The target is a KTSC domain-containing protein, or possibly one domain of it. The site considered here spans helices, strands and loops, and mixes aromatic side chains with charged ones.

Target sequence: MPRKSTTPKPPAKPRKIVPTKHISEVPQIRLEPVVSSQVQAIGHDPATNTLAIRFPGWDDKPGSLYHYANFNADQFAEFCAAESVGSFFIKQIKANEALFPYTKIDETPQA

The binder is an antibody Fv with a heavy chain (HC) and a light chain (LC), starting as: VH: EVQLVQSGAEVKKPGSSVKVSCKASGYTRAFSFISWVRQAPGQGLEWMGEIIPTFGDTYYAQKFQGRVTITADESTSTAYMELSSLRSEDTAVYYCARRIYPPDYDITYWGQGTLVTVSS VL: NFMLTQPHSVSESPGKTVTISCTRSSGSIGSNPVQWYQQRPGSAPTTVIYRNDERPSGVPDRFSGSIDSSSNSASLTISGLKTEDEADYYCQSDDSSLNVWVFGGGTKLTVL

Computed backbone of the complex, before any changes:
């Protein structure tokens, strides 16, 4: 491979810091709104055991979308039945993030 | 940008209590985790406990259980750490440390530190 | 819970590369993401690596992190050492089962 001669430019923002896939590469999961200040909507695909979470955004724009793997239908039923969706997420999902690998979903339109 | 601004240095007598504040700015609608970490002179970092302000959930290191109380006031975006029954070995710089979730913001941001001196 | 062990000190010349190790006593190093903090004398810590190998904005790409399952350790590597890199470095990981932070003992980096 040819050797590249470049002067590095400082990045304006952090480079990709979270695994990311485009929306066209992942299961299409219907999201349902939830009552929470910290979680906007959740959904599940039982065929792939994929949990989808939309977090709140700024300025009334949709927030970020994340997919969590290895999350089965029984676990999703528990999530839906939780008294606090935000508390359940922190204590059961984020606290166990090694069990539930996640990916940020890029929703920008493709040309 | 995330910033943490702590209250000023304090000098305390043994047996008293100290309450250090940590005002956070930035992403107020995200999950926020505020930890307290201290560092005695010439020593390493020592985790004391954590609060999740939205839910009020607290977790404490066993060493400090019963002496430390961590609270938060969501309306002012301020967390507090109160350490009671102070001893000379509690002389340290006390830091607050904040993480924000979702994961693309899961970086630890540190306050400037608050020196607490316990002397007779 | 587990412990994280770091060398007490390391030193290296400007322009060279140094690696600081962080060995986990029990359970897998891969079970909980590892953070690295830099603390210059008289200053608060700052994050140089989070989630094993990610850099916050503003951290030079000569800082890198890795984990190694065979030695059950994490490593912070600083290439192209500068005198401003002289600092204490701490590794840290969460014990999610106990909801606590675990710090390594810290490593003093001297740039000679």
């Amino acid at each position: 491979m040819p050797r590249k001669s470049t002067t590095p430019k400082p990045p304006a923002k952090p480079r990709k810091i979270v695994p990311t896939k485009h929306i066209s590469e992942v299961p299409q999961i219907r999201l349902e709104p939830v009552v929470s200040s910290q979680v906007q909507a959740i959904g599940h695909d039982p065929a792939t055991n994929t949990l989808a979470i939309r977090f709140p955004g700024w300025d009334d724009k949709p927030g970020s979308l994340y997919h969590y793997a290895n999350f089965n239908a029984d676990q999703f039923a528990e999530f839906c039945a939780a008294e606090s969706v935000g508390s359940f997420f922190i204590k059961q999902i984020k606290a166990n993030e090694a069990l539930f690998p996640y990916t940020k979903i890029d929703e920008t339109p493709q040309a | 940008e995330v910033q943490l601004v702590q209250s000023g240095a304090e000098v305390k007598k043994p047996g008293s209590s100290v309450k250090v504040s940590c005002k956070a700015s930035g992403y107020t609608r995200a999950f926020s985790f505020i930890s307290w970490v201290r560092q005695a002179p010439g020593q390493g970092l020592e985790w004391m406990g954590e609060i999740i302000p939205t839910f009020g959930d607290t977790y404490y290191a066993q060493k400090f259980q019963g002496r430390v109380t961590i609270t938060a006031d969501e309306s002012t975006s301020t967390a507090y750490m109160e350490l009671s029954s102070l001893r000379s070995e509690d002389t340290a710089v006390y830091y607050c440390a904040r993480r924000i979730y979702p994961p693309d913001y899961d970086i630890t941001y540190w306050g400037q530190g608050t020196l607490v001196t316990v002397s007779s | 819970n587990f412990m994280l062990t770091q060398p007490h000190s390391v030193s290296e010349s400007p322009g060279k590369t140094v690696t600081i190790s962080c060995t986990r006593s029990s359970g897998s190093i891969g079970s909980n993401p590892v953070q690295w903090y830099q603390q210059r004398p008289g200053s608060a810590p700052t994050t140089v690596i989070y989630r094993n190998d990610e850099r916050p904005s503003g951290v030079p790409d000569r800082f890198s992190g890795s984990i190694d399952s065979s030695s059950n350790s994490a490593s912070l590597t600083i290439s192209g050492l500068k005198t401003e890199d002289e600092a204490d470095y701490y590794c840290q990981s969460d014990d999610s089962s106990l909801n606590v932070w675990v710090f390594g003992g810290g490593t003093k980096l001297t740039v000679l």

Numbering runs sequentially along each chain rather than following an antibody scheme. Every structure and outcome here is computed, not measured.

## Step 1: HC Phe33

Q: Is the binder worse after HC p.Phe33Asn than at the start?

A: Yes, it is predicted to bind far worse. HC Phe33, in CDR-H1, rests against target Ile90 and Lys94, and the variant cannot be placed reliably. Small, polar asparagine probably cannot cover that helical surface as the ring does. The starting design stays.

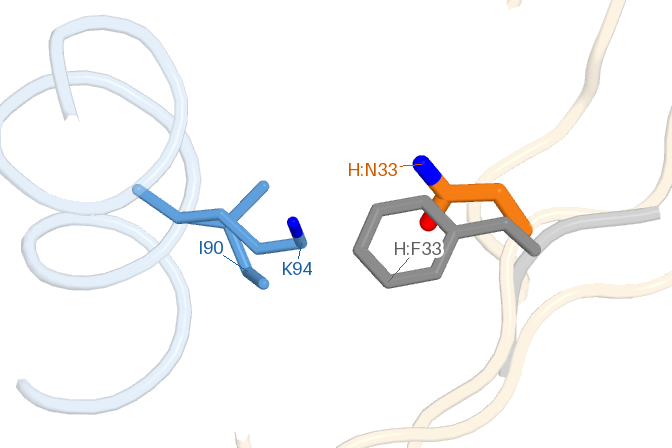
HC p.Phe33Asn is overlaid on the earlier pose, with the old side chain gray, the new one orange, and target Ile90 and Lys94 blue. In every panel, a dashed line is a polar contact in that particular model; the description keeps to bonds found in a majority of the models.

## Step 2: HC Phe31 and LC Arg51

Q: After HC p.Phe31Val and LC p.Arg51Trp, how well does the antibody bind?

A: Far less well, the prediction says. HC Phe31 sits among target Gln38, Val39, Phe55, Gly86, Phe89 and Ile90, while LC Arg51, in CDR-L2, hydrogen-bonds to target Tyr102. No dependable complex emerges afterward. Valine may underfill the pocket, or tryptophan may disrupt the polar contact. Both mutations are dropped.

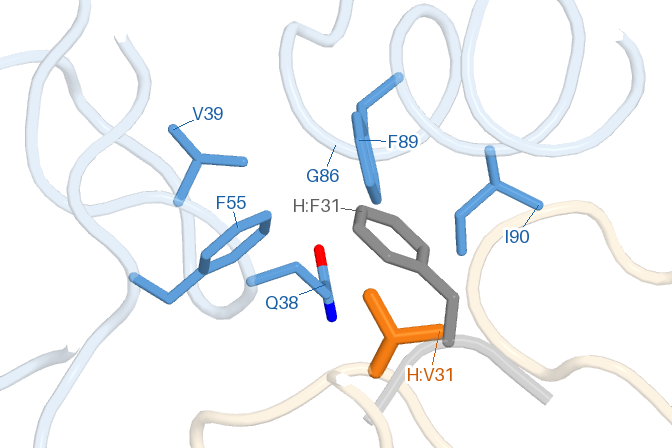
HC p.Phe31Val is shown with target Gln38, Val39, Phe55, Gly86, Phe89 and Ile90.

## Step 3: HC Tyr27 and LC Glu54

Q: Could HC p.Tyr27Pro with LC p.Glu54Lys boost affinity?

A: Yes, predicted binding improves. In CDR-H1, proline keeps tyrosine's contact with target Trp58. In CDR-L2, glutamate lies against target Ile17, whereas lysine only grazes Ile17 and Val18. The pose shifts, and these contacts do not explain the gain. Both mutations carry forward into the best design so far.

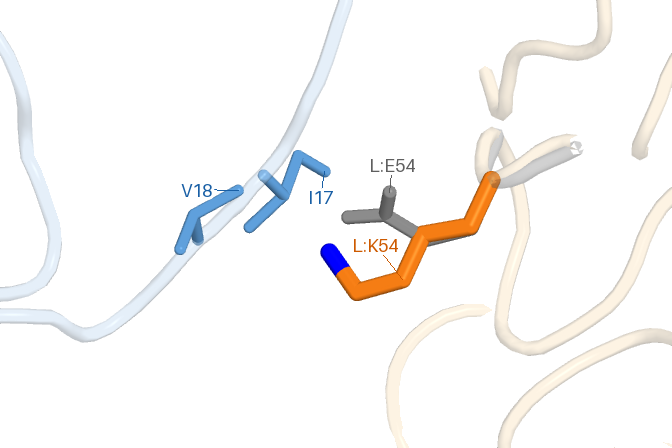
LC p.Glu54Lys is shown in the new pose beside target Ile17 and Val18.

## Step 4: HC Pro27 and LC Arg51

Q: Does HC p.Pro27Ile with LC p.Arg51Leu weaken or strengthen the association?

A: It greatly weakens the modelled association. HC Pro27 touches target Trp58, and LC Arg51 now forms a salt bridge with target Glu97 besides its hydrogen bond to Tyr102. The variant's placement is uncertain. Leucine can supply neither polar interaction, though losing proline may also matter. Neither mutation is kept.

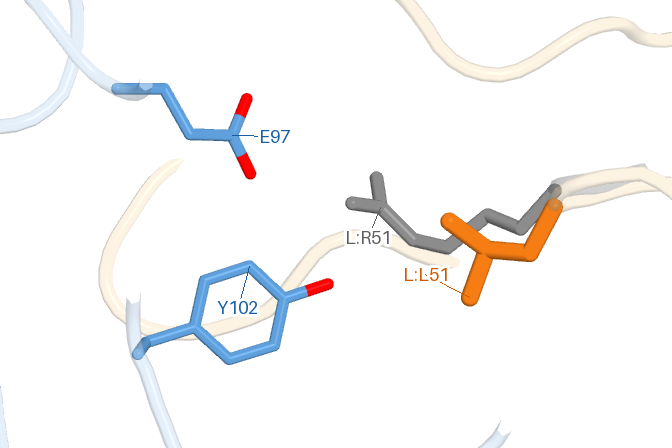
LC p.Arg51Leu is overlaid on the earlier pose near target Glu97 and Tyr102.

## Step 5: HC Asp57

Q: Would ordering HC p.Asp57Pro give me a better binder?

A: No, a much worse one is expected. HC Asp57, in CDR-H2, forms a salt bridge with target Lys91. Proline removes the charge and constrains the backbone, either of which could explain why no convincing pose remains. Aspartate stays.

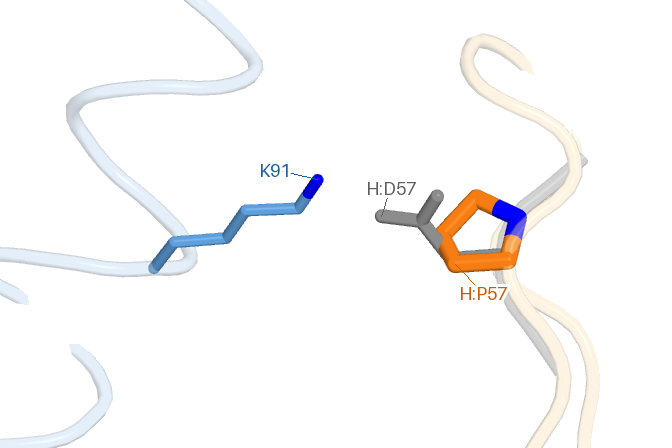
HC p.Asp57Pro is overlaid on the earlier pose beside target Lys91.

## Step 6: HC Phe55

Q: Is the binder worse after HC p.Phe55Lys than the best design so far?

A: Yes, computed binding is far worse. This CDR-H2 ring lies over target Gly86 and Ser87, and the lysine variant has no trustworthy placement. Such small residues probably offer a flat surface better suited to a ring than to a flexible, charged chain. Phenylalanine stays.

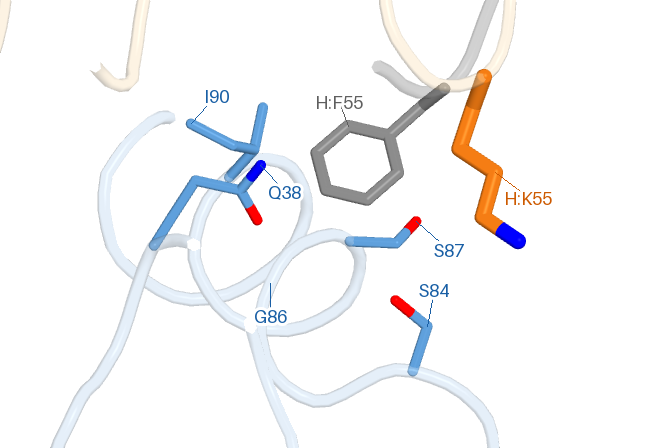
HC p.Phe55Lys is overlaid on the earlier pose near target Gln38, Ser84, Gly86, Ser87 and Ile90.

## Step 7: HC Phe31 and Arg99

Q: After HC p.Phe31Ile and HC p.Arg99Lys, how well does the antibody bind?

A: It is predicted to bind less well. Isoleucine still reaches target Gln38, Phe89 and Ile90 but loses Val39, Phe55 and Gly86. HC position 99, in CDR-H3, makes no consistent target contact with either side chain. The pose shifts, bringing HC Ala30 against target Trp58. An underfilled pocket is a plausible cause, though the mutations are not separated. Both are dropped.

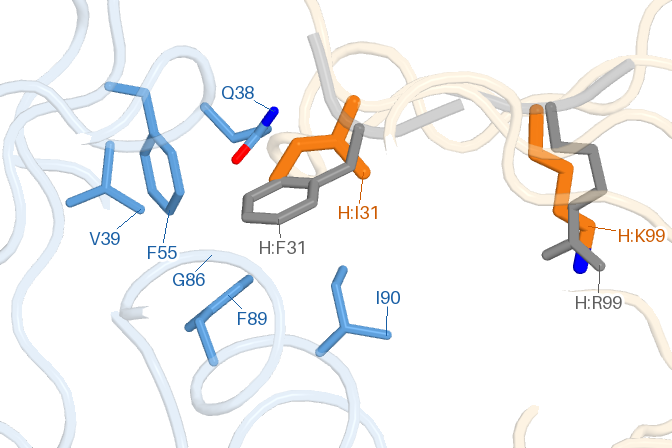
HC p.Phe31Ile and HC p.Arg99Lys are shown with target Gln38, Val39, Phe55, Gly86, Phe89 and Ile90.

## Step 8: HC Phe31

Q: Could HC p.Phe31Leu boost affinity?

A: No, predicted binding falls sharply. The pocket around target Phe55, Phe89 and Ile90 loses the binder's ring, and no reliable complex is found. Leucine is hydrophobic too, so this lone mutation suggests that phenylalanine's size and flat shape matter, consistent with the valine and isoleucine variants. Phenylalanine stays.

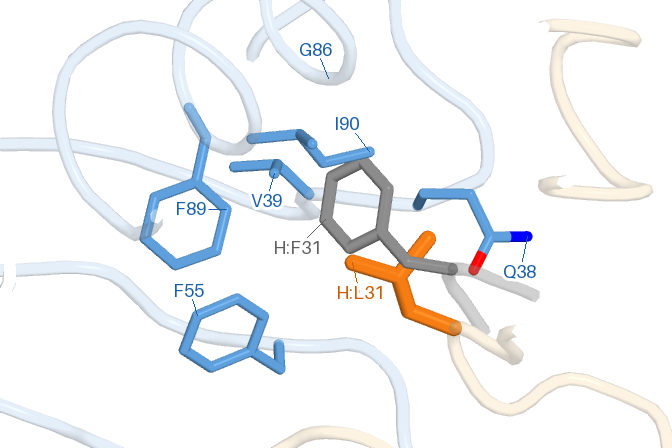
HC p.Phe31Leu is shown among target Gln38, Val39, Phe55, Gly86, Phe89 and Ile90.

## Step 9: HC Pro103 and LC Asp53

Q: Does HC p.Pro103Ile with LC p.Asp53Pro weaken or strengthen the association?

A: It weakens it in the prediction. HC Pro103, in CDR-H3, nestles against target Tyr66 and Tyr102, while isoleucine meets Trp58 instead. LC Asp53 brushes target Arg15, Lys16 and Ile17, but proline there holds no lasting contact. As the pose shifts, HC Asp106 gains a salt bridge with target Lys94, and HC Asp104 loses its bridge to target Lys104. The exchange may be unfavorable, and neither mutation is kept.

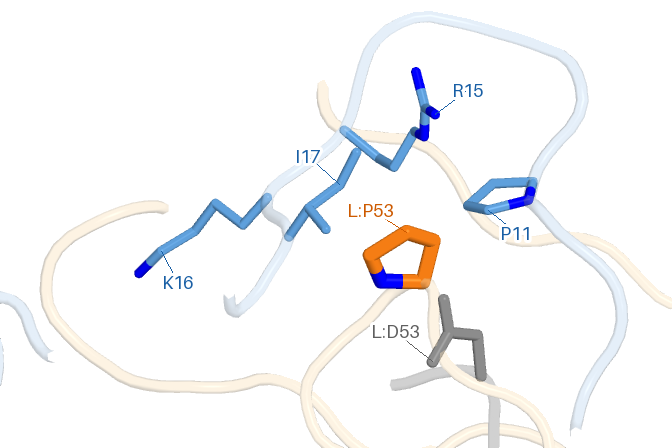
LC p.Asp53Pro is shown with target Pro11, Arg15, Lys16 and Ile17.

## Step 10: HC Arg29 and Pro103

Q: Would ordering HC p.Arg29Phe with HC p.Pro103Phe give me a better binder?

A: No, the prediction is a far worse one. Beforehand, HC Arg29 leans on target Pro56, and HC Pro103 on target Tyr66 and Tyr102. The new contacts cannot be assigned with confidence. Both variants lacking HC Pro103 fare worse, suggesting that its compact ring suits the site, but each carries another mutation. This pair is discarded.

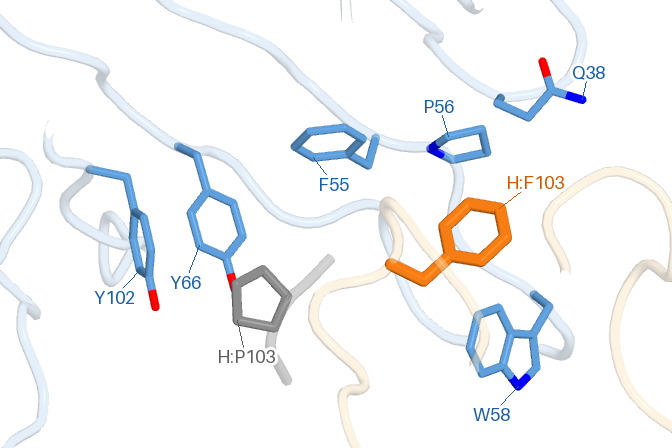
HC p.Pro103Phe is overlaid on the earlier pose near target residues including Trp58, Tyr66 and Tyr102.

## Step 11: HC Tyr101 and LC Arg55

Q: Is the binder worse after HC p.Tyr101Thr and LC p.Arg55Tyr?

A: Yes, it is expected to bind much worse. HC Tyr101, in CDR-H3, contacts target Phe55, Phe89 and Lys94 and hydrogen-bonds to Tyr68, whereas LC Arg55 has no regular target partner. The variant's pose is unresolved. Threonine's short reach is the likelier cause, though it is not tested alone. Both mutations are dropped.

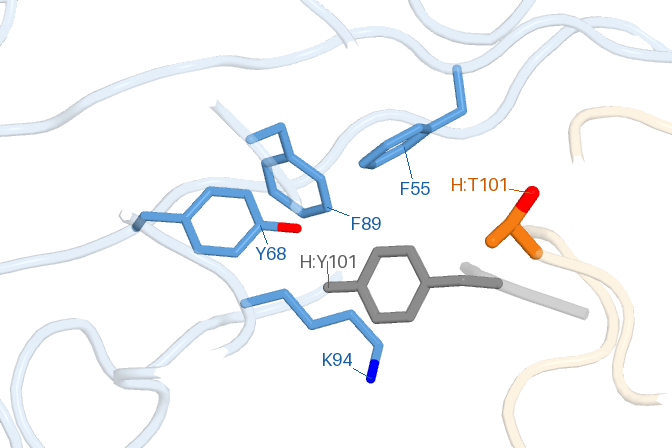
HC p.Tyr101Thr is overlaid on the earlier pose with target Phe55, Tyr68, Phe89 and Lys94.

## Step 12: HC Phe55 and Tyr101

Q: After HC p.Phe55Tyr and HC p.Tyr101Gln, how well does the antibody bind?

A: Far less well, as modelled. One mutation adds a hydroxyl to the ring over target Gly86 and Ser87, and the other removes the ring beside target Phe55, Tyr68, Phe89 and Lys94. No credible pose results. Like threonine, glutamine may fit this aromatic cluster poorly, but the hydroxyl could contribute. Neither is kept.

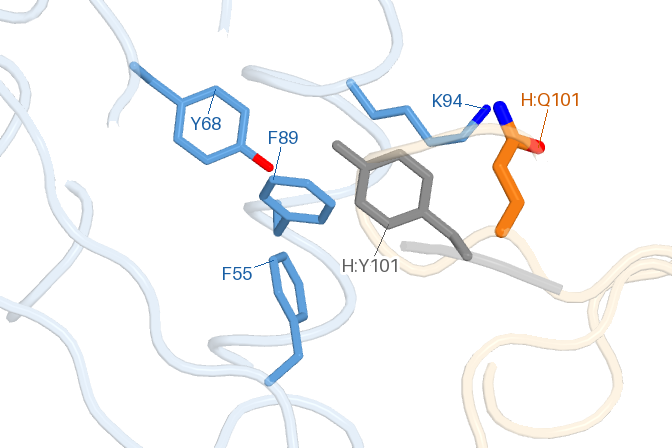
HC p.Tyr101Gln is overlaid on the earlier pose with target Phe55, Tyr68, Phe89 and Lys94.

## Step 13: LC Arg55 and Asp94

Q: Could LC p.Arg55Gln with LC p.Asp94Glu boost affinity?

A: Yes, computed binding improves. In CDR-L2, glutamine skims target Arg15 and Lys16, where arginine has no stable contact. LC position 94, in CDR-L3, lacks a persistent target contact before and after. In the shifted pose, HC Asp104 gains a backbone hydrogen bond with target Tyr66, and LC Lys54 settles against target Lys16. These gains may outweigh HC Arg99 approaching the like-charged target Lys94. Both mutations carry forward.

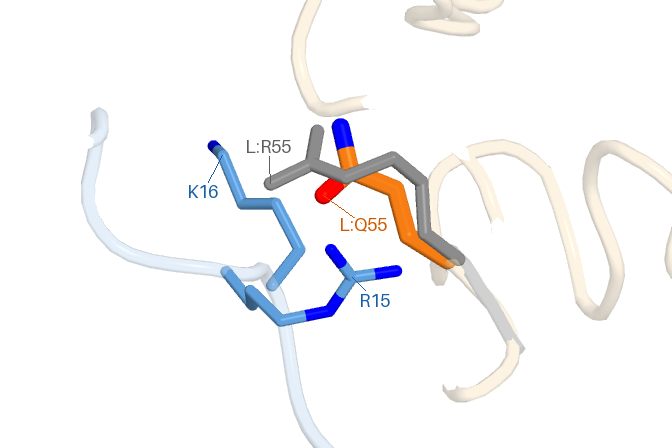
LC p.Arg55Gln is shown in the new pose beside target Arg15 and Lys16.

## Step 14: HC Pro27 and LC Asp53

Q: Does HC p.Pro27Leu with LC p.Asp53Gln weaken or strengthen the association?

A: It weakens the predicted association. Leucine loses proline's contact with target Trp58, while glutamine trades aspartate's faint touch on target Lys16 for packing against Ile17. The pose moves: HC Asp104 gains a hydrogen bond to target Tyr66 but leaves Val18, and LC Lys54 leaves target Lys16 and Ile17. The lost packing may outweigh the gains. Both mutations are dropped.

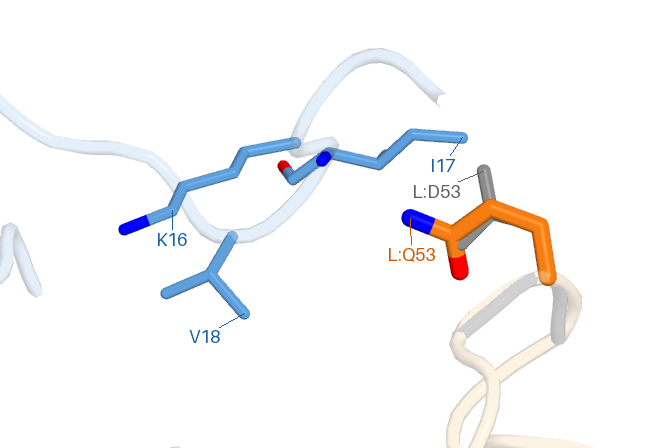
LC p.Asp53Gln is shown in the new pose with target Lys16, Ile17 and Val18.

## Step 15: HC Pro102

Q: Would ordering HC p.Pro102Lys give me a better binder?

A: Yes, a better one is predicted. This CDR-H3 proline contacts target Phe55 and Tyr66. Lysine instead lies along target Trp58 and hydrogen-bonds to the backbone of Pro56, probably benefiting from its long hydrocarbon stem and polar tip.

The pose adjusts, so HC Pro103 gains contact with target Phe55 and a backbone hydrogen bond with target Tyr102, and HC Asp104 gains a hydrogen bond to target Tyr66. Packing is lost between HC Phe33 and target Lys94, HC Thr54 and target Gln38, and HC Tyr101 and target Phe55. The mutation is kept.

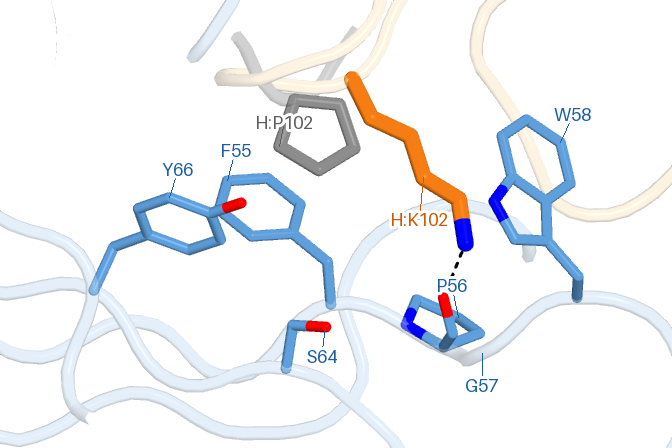
HC p.Pro102Lys is shown with target residues including Phe55, Pro56, Trp58 and Tyr66.

## What the target wants

The best design overall carries HC p.Tyr27Pro and p.Pro102Lys, with LC p.Glu54Lys, p.Arg55Gln and p.Asp94Glu. It is predicted to bind far better than the start, with a confidently modelled interface.

Final sequence: VH: EVQLVQSGAEVKKPGSSVKVSCKASGPTRAFSFISWVRQAPGQGLEWMGEIIPTFGDTYYAQKFQGRVTITADESTSTAYMELSSLRSEDTAVYYCARRIYKPDYDITYWGQGTLVTVSS VL: NFMLTQPHSVSESPGKTVTISCTRSSGSIGSNPVQWYQQRPGSAPTTVIYRNDKQPSGVPDRFSGSIDSSSNSASLTISGLKTEDEADYYCQSEDSSLNVWVFGGGTKLTVL

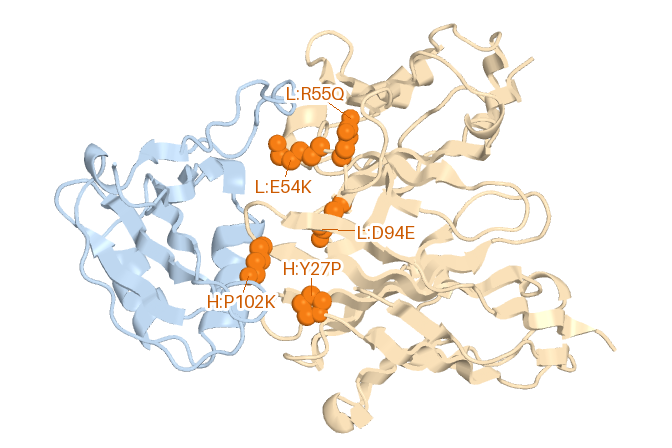
The final complex shows the target in pale blue and the binder in pale orange, with side chains that differ from the start as orange spheres.

The predictions favor aromatic rings at HC 31, 33 and 55, covering target Gly86, Ser87, Phe89 and Ile90 between them. They also favor aspartate at HC 57, opposite target Lys91, and lysine at HC 102, reaching target Pro56 and Trp58. Single mutations support each of these choices.

Paired mutations point less firmly to tyrosine at HC 101 beside target Phe89 and Lys94, compact prolines at HC 27 and 103 against the target's aromatic rings, and arginine at LC 51 facing target Glu97. HC Asp104, never mutated, complements target Tyr66 and Lys104.

The predictions argue against replacing the binder's central rings with aliphatic or polar nonaromatic side chains, even leucine at HC 31, and against removing its salt-bridging charges. They leave more room for change at the periphery, around LC 54, 55 and 94.